Designing a minibinder against a Pelagicoccus RelE/ParE family toxin

The target is a type II toxin-antitoxin system RelE/ParE family toxin from Pelagicoccus.

Target sequence: MERAEERAGSRVVGLIFHRLVQQDLRVVLRYYEKEGGSALADRFFRELDTLVHEIENHPTRFHKVAGNLRRADLERFPYHLLFTEGTKGIRVLVLRHHRRNPNFGIQRK

Starting binder sequence: MSEIRREAREIIREYRERMEKLQKKYEGKGGSFFKFLKEDLEQLAEYVDEEEEGEGPGDPEKLEEVKEELKDLKREIRRFEKLLEEEEEER

Modelled complex:
């Protein structure tokens, strides 16, 4: 039942990633794999996947930080996603450390 | 030099086949993240296939860097596979 419900027309709004998010993710996964091995990197990946699903399904749960830009924080890691919501869907712009310069990634379209 | 490019193409083809199998087996699960991984793979494939030195990995050092990026992508795909398997087992 779960497989059919996910596809049953509830996906009116699509979610896509800016191409540079791939690099953002690789950097973080490398870091955590080096710091705590595959298990730590896997936990980061799982939390990120969970957060992306929450954004896709409930984007307005996440507060705006500027204009149409919203911020979604990982629970156990000091990283967050910035995303926009528009008429064509949700676009995840950047995966960034909480202490990174707040202008990093916000010019991605 | 062409040997490194050929190796990268073979790895990319292998993971294309893996992504197709995952898509078929788990259709409807992890859709957005699956698209993310697939796009990542295709961008690397495009880079490897570029013939112009200024736009693609024309020299051996750049091709070696592509091999390292493919290793990272392999790990990302494997993490995704584990995620999907764990969801299936937890039913």
């Amino acid at each position: 039942m779960e497989r059919a419900e996910e596809r049953a027309g509830s996906r009116v709004v699509g979610l896509i990633f800016h191409r540079l998010v791939q690099q953002d993710l690789r950097v973080v996964l490398r870091y955590y794999e080096k710091e705590g091995g595959s298990a730590l990197a896997d936990r980061f990946f799982r939390e990120l996947d969970t957060l992306v699903h929450e954004i896709e399904n409930h984007p307005t749960r996440f507060h705006k930080v500027a204009g149409n830009l919203r911020r979604a924080d990982l629970e156990r890691f000091p990283y967050h996603l910035l995303f926009t919501e528009g008429t064509k869907g949700i676009r995840v712009l950047v995966l960034r450390h909480h202490r990174r310069n707040p202008n990093f990634g916000i010019q991605r379209k | 030099m062409s040997e490194i490019r050929r190796e990268a193409r073979e790895i990319i083809r292998e993971y294309r086949e893996r992504m197709e199998k995952l898509q078929k087996k788990y259709e409807g699960k992890g859709g957005s993240f699956f698209k993310f991984l697939k796009e990542d793979l295709e961008q690397l494939a495009e880079y490897v296939d570029e013939e112009e030195e200024g736009e693609g990995p024309g020299d051996p050092e750049k091709l070696e860097e592509v091999k390292e990026e493919l290793k990272d992508l392999k790990r990302e795909i494997r993490r995704f596979e584990k995620l999907l398997e764990e969801e299936e087992e937890e039913r």

All structures and binding effects described here are computed predictions, not measurements.

The first step pairs Glu27Gln with Arg79Lys. The binder's Glu27 sits in a loop with no lasting target contact, while Arg79, in helix 3, forms salt bridges with the target's Glu33 and Asp42 and rests against Phe45. Does the pair strengthen binding? No, predicted binding gets much weaker, and the variant cannot be placed reliably on the target. Position 79 is the likelier cause, since lysine keeps the charge but lacks the broad guanidinium group that can span neighboring acids, though neither substitution is tested alone.

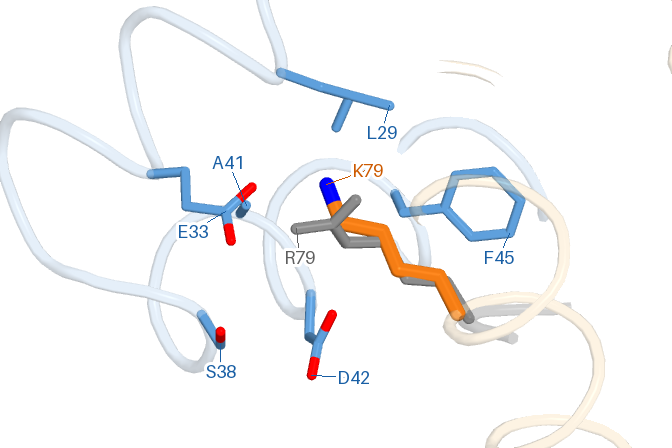
Arg79Lys is overlaid on the parent's pose, with the old side chain gray, the new one orange, and target residues including Glu33, Asp42 and Phe45 blue. The close-ups each come from a single predicted structure, whose polar contacts are dashed; a bond that most other predictions lack is treated as absent in the text.

The starting design remains the parent, the best design so far, on which each step builds. Its Leu83 lies against the target's Arg46 and Asp49, and its Glu87 is near the like-charged Asp49. Do Leu83Lys and Glu87Gln make a better, worse or equivalent binder? A worse one, by prediction, with no dependable bound arrangement. Losing leucine's nonpolar packing may cost more than easing the repulsion returns.

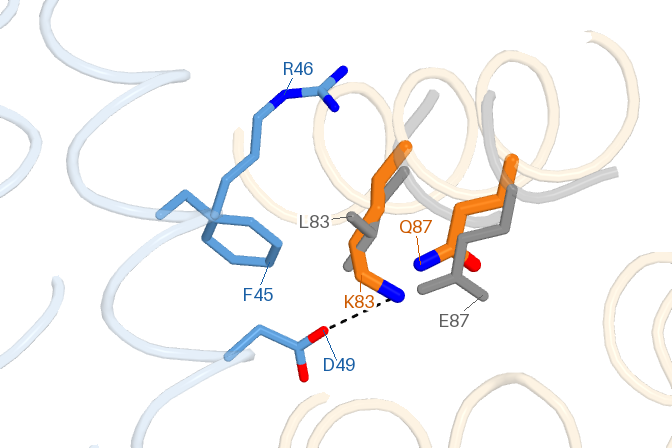
Leu83Lys and Glu87Gln are shown with the target's Phe45, Arg46 and Asp49.

In the binder's helix 2, Ser32 touches the target's Leu15 and hydrogen-bonds to its Glu56. Does Ser32Glu improve binding? No, it makes modelled binding far worse and leaves the docking uncertain. The substitution probably replaces a hydrogen bond with repulsion between acids.

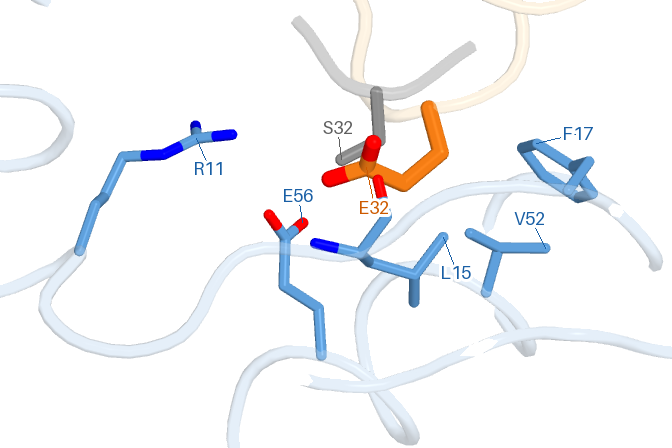
Ser32Glu is overlaid on the parent's pose near the target's Leu15, Val52 and Glu56.

The binder's Arg75, in helix 3, leans on the target's Glu33 and forms a salt bridge with it. Say we introduce Arg75His: gain, loss, or no real change? A predicted loss, without a trustworthy pose. Histidine is shorter and mostly uncharged, so it may be a poor partner for this acid.

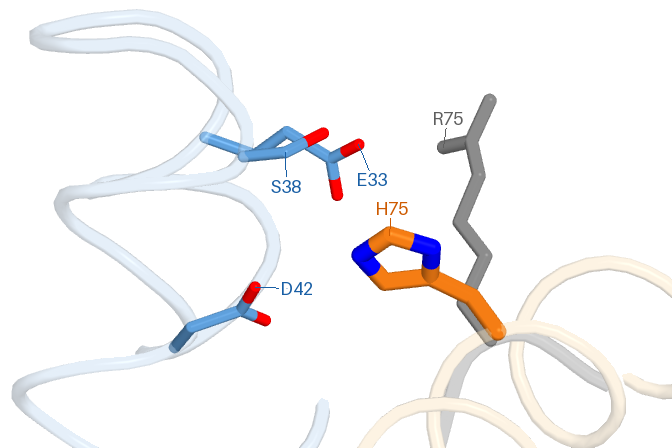
Arg75His is overlaid on the parent's pose beside the target's Glu33, Ser38 and Asp42.

Phe33, in the binder's helix 2, nestles among the target's Phe17, Phe45 and Leu48. Does Phe33Tyr strengthen binding? No, computed binding becomes much weaker, and no clear binding mode emerges. Tyrosine adds only a hydroxyl, which suggests that this greasy patch has little room for extra length or a buried polar group.

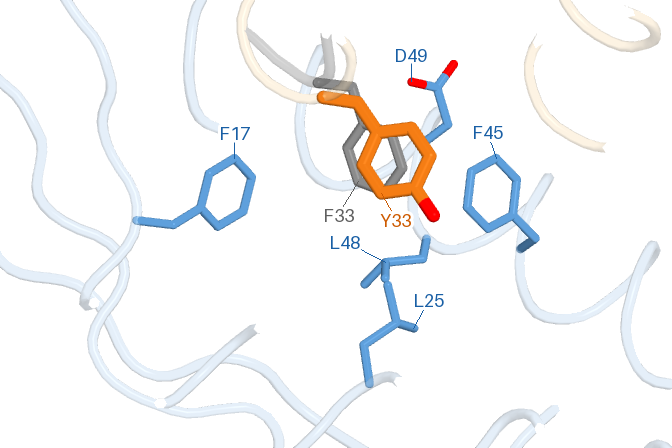
Phe33Tyr is overlaid on the parent's pose among the target's Phe17, Phe45 and Leu48.

The binder's loop residue Gly30 just grazes the target's His53, while Arg79 bridges the target's Glu33 and Asp42. With Gly30Tyr and Arg79Tyr, is the binder better, worse or equivalent? It is predicted to be far worse, and its position on the target is unresolved. Tyrosine cannot replace arginine's salt bridges, and the loop may not tolerate a ring, so either substitution could be responsible.

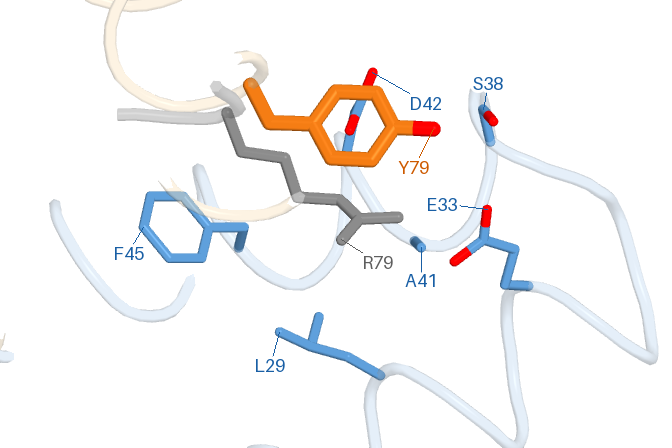
Arg79Tyr is overlaid on the parent's pose near the target's Glu33, Asp42 and Phe45.

Gly30Phe changes only that loop glycine at the edge of the target's His53. Does it improve binding? No, expected binding is far worse, again with no reliable placement. A ring here is thus damaging by itself in the model. The faint original contact does not explain why, but the loop may need glycine's small size or backbone freedom.

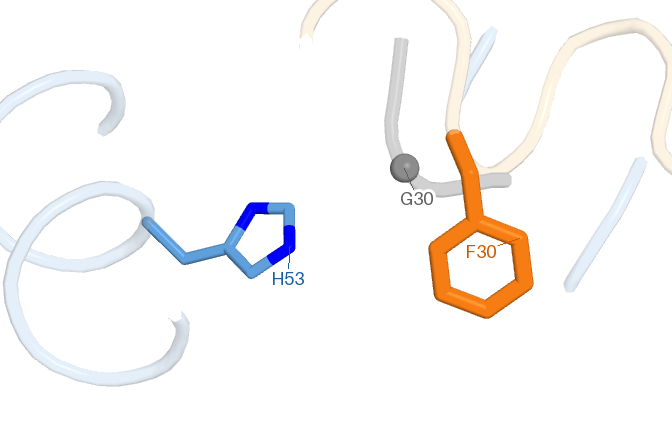
Gly30Phe is overlaid on the parent's pose beside the target's His53.

Lys82, in the binder's helix 3, forms a salt bridge with the target's Asp42. Suppose we make Lys82Glu: gain, loss, or no real change? A large predicted loss, with no convincing complex. Reversing the charge likely turns attraction into repulsion.

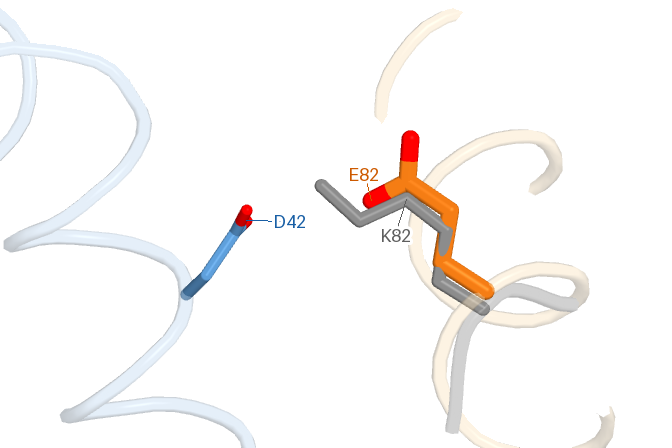
Lys82Glu is overlaid on the parent's pose beside the target's Asp42.

The binder's Asp40, in helix 2, touches the target's Gln22 and pairs with its Arg26. Does Asp40Glu strengthen binding? No, predicted binding stays about the same, and the parent is retained. Glutamate keeps those contacts, so either acid seems to fit. Elsewhere, binder Asp72 gains a salt bridge to target Arg26, and binder Arg79 loses its packing against target Asp42.

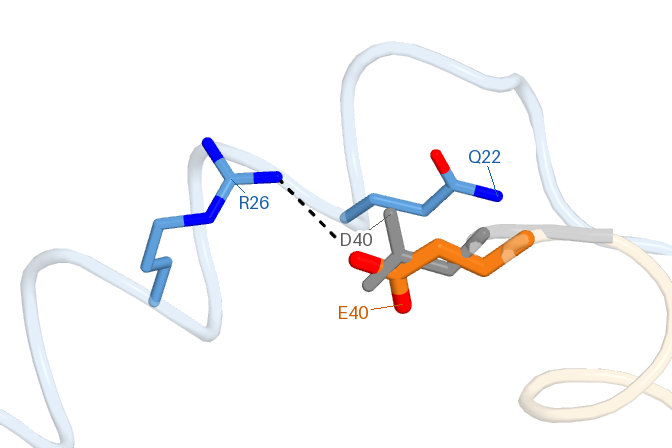
Asp40Glu is shown with the target's Gln22 and Arg26.

Phe36, in the binder's helix 2, presses against the target's Phe17, Val21, Gln22 and Leu25, while binder Glu87 still faces target Asp49. Do Phe36Asp and Glu87Ile give a better, worse or equivalent binder? A far worse one in the model, which finds no secure way to dock it. Putting a charge where a ring covered a largely nonpolar surface is the likely cause, although the isoleucine's share is unknown.

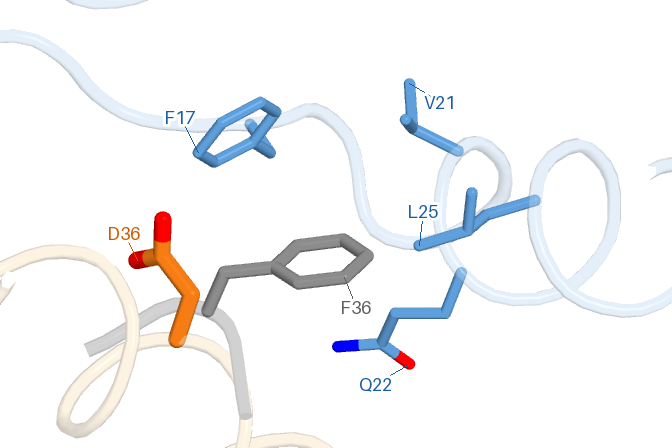
Phe36Asp is overlaid on the parent's pose against the target's Phe17, Val21, Gln22 and Leu25.

The binder's Gln43, in helix 2, only brushes the target's Arg19 and Gln22. Does Gln43Asn improve binding? Yes, predicted binding improves, and this variant becomes the parent. The shorter amide keeps just a glancing contact with Arg19, so the contacts offer no clear explanation.

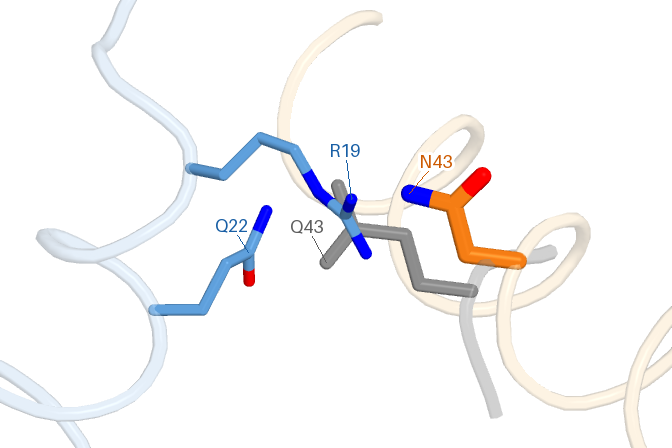
Gln43Asn is shown with the target's Arg19 and Gln22.

In helix 3 of this parent, Glu87 holds its negative charge near the target's Asp49. Say we introduce Glu87Lys: gain, loss, or no real change? A computed gain, and it is carried forward. Lys87 forms a salt bridge with Asp49, and turning repulsion into attraction apparently outweighs a hydrogen bond lost between binder Glu69 and target Gln23. The earlier glutamine and isoleucine here could not form this bridge, and each came with another substitution that may have masked any benefit.

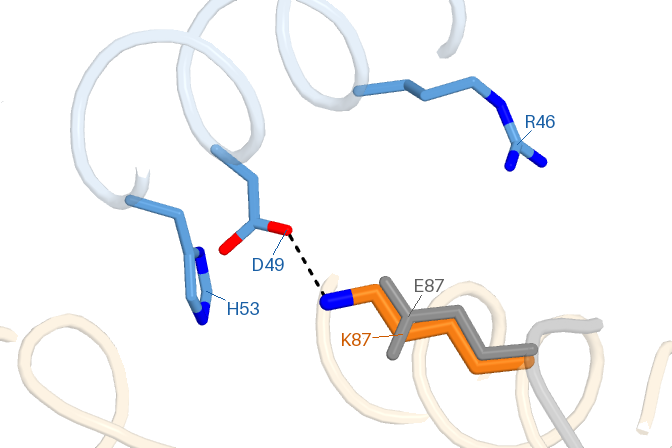
Glu87Lys is shown with the target's Arg46, Asp49 and His53.

The parent's Ser32 still meets the target's Leu15 and Glu56, and its Phe33 lies against the target's Phe17, Phe45, Leu48 and Asp49. Do Ser32Pro and Phe33Leu together strengthen binding? Yes, they strengthen modelled binding, and both join the parent. Pro32 gives up the hydrogen bond but fits against the target's Leu15, Val52, His53 and Glu56, while Leu33 keeps the partners that phenylalanine had. Proline's broader packing may help, and its rigid ring is often tolerated near the start of a helix, but the credit belongs to the pair.

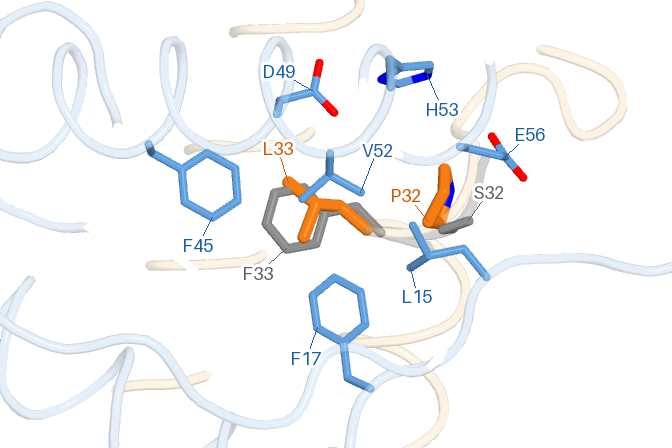
Ser32Pro and Phe33Leu are shown with target residues including Leu15, Phe17, Phe45, Val52 and Glu56.

The binder's Leu33 now occupies that hydrophobic patch, and its Arg79 bridges the target's Glu33 and Asp42 while lying along Ala41 and Phe45. With Leu33Phe and Arg79Leu, is the binder better, worse or equivalent? Far worse, by prediction, so both are discarded. Phe33 keeps the leucine's contacts and adds target Val52. Leu79 touches the target's Leu29, Asp42 and Phe45 but makes no salt bridges. Other contacts shift too, with binder Pro32 and Glu76 losing their packing against target His53 and Leu29, respectively. The missing arginine is the stronger suspect, since every variant lacking it fares badly, though it is never replaced alone.

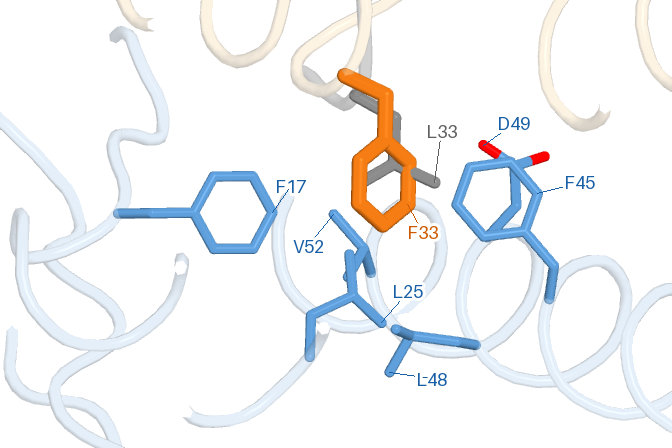
Leu33Phe is shown with target residues including Phe17, Phe45, Leu48 and Val52.

The parent's Arg75 still forms its salt bridge with the target's Glu33. Does Arg75Lys improve binding? No, it is predicted to be roughly neutral, and arginine stays. Lys75 hardly reaches Glu33, so the bridge itself seems dispensable. Set beside the histidine result, this suggests that a flexible, positively charged side chain in the vicinity is enough. A hydrogen bond regained between binder Glu69 and target Gln23 may also compensate.

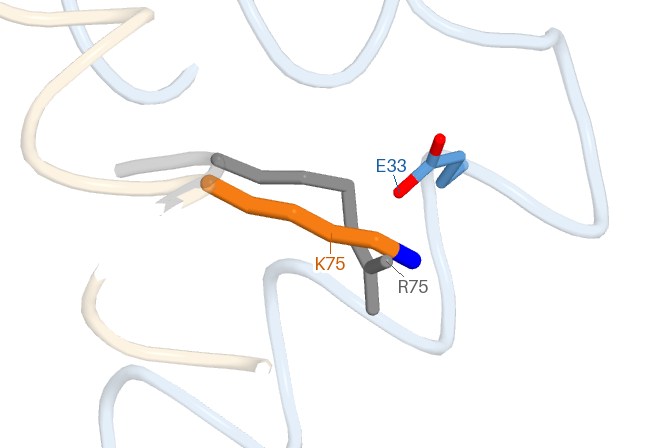
Arg75Lys is shown with the target's Glu33.

The binder's Asp40 touches target Gln22 and pairs with target Arg26, while its Phe80, in helix 3, rests on target Phe45. Suppose we make Asp40Ser and Phe80Met: gain, loss, or no real change? A predicted gain, and both are kept. Ser40 loses the salt bridge and only skims Gln22, while Met80 stays on Phe45. Binder Asp72 now pairs with target Arg26, and binder Glu76 hydrogen-bonds to target Gln22 and touches Leu25, although binder Leu33 and Glu69 slip away from target Phe17 and Arg26, respectively. A smaller side chain at 40 and a more pliable one at 80 may let helix 3 settle more favorably, but their effects cannot be separated.

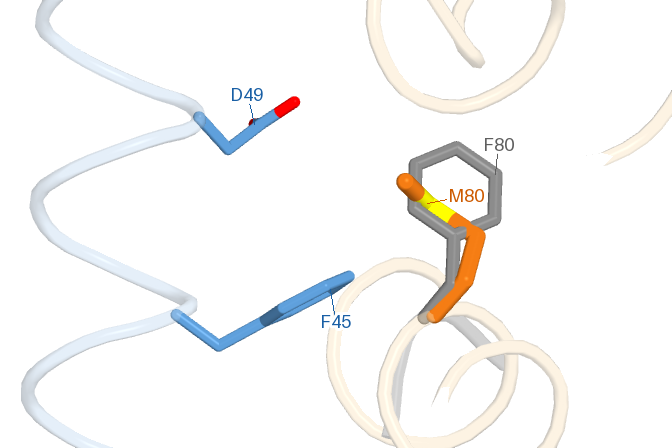
Phe80Met is shown with the target's Phe45 and Asp49.

That variant is the best design overall, carrying Ser32Pro, Phe33Leu, Asp40Ser, Gln43Asn, Phe80Met and Glu87Lys. It is predicted to bind far better than the starting design, and its interface is modelled with confidence.

Final binder sequence: MSEIRREAREIIREYRERMEKLQKKYEGKGGPLFKFLKESLENLAEYVDEEEEGEGPGDPEKLEEVKEELKDLKREIRRMEKLLEEKEEER

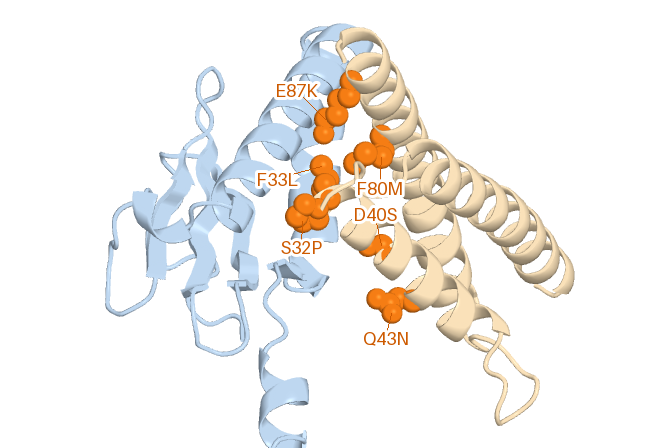
The whole final complex is shown with the target pale blue, the binder pale orange, and the side chains that differ from the start as orange spheres.

The predictions favor a binder that covers this target's nonpolar surface with nonpolar side chains. On binder helix 2, that means proline at 32 against the target's Leu15 and Val52, together with leucine at 33 against its Phe45 and Leu48, and phenylalanine at 36 against its Phe17 and Val21. On helix 3, methionine at 80, favored in company with serine at 40, and leucine at 83 add to the cover over target Phe45.

Around that patch, the predictions favor complementary charges along binder helix 3: arginine at 79 for the target's Glu33 and Asp42, lysine at 82 for its Asp42, and lysine at 87 for its Asp49, with either arginine or lysine at 75. The best design also sets acids at 72 and 86 against target arginines and glutamate at 76 against target Gln22, though no step tests these. Asparagine is preferred to glutamine at binder position 43, for unclear reasons.

The predictions argue against acids at binder positions 32 and 82, which face target acids, and against tyrosine at 33 or an aromatic ring in place of Gly30. With less certainty, because the evidence comes from paired substitutions, they also discourage a charge at 36 or 83 and replacing Arg79, even with lysine.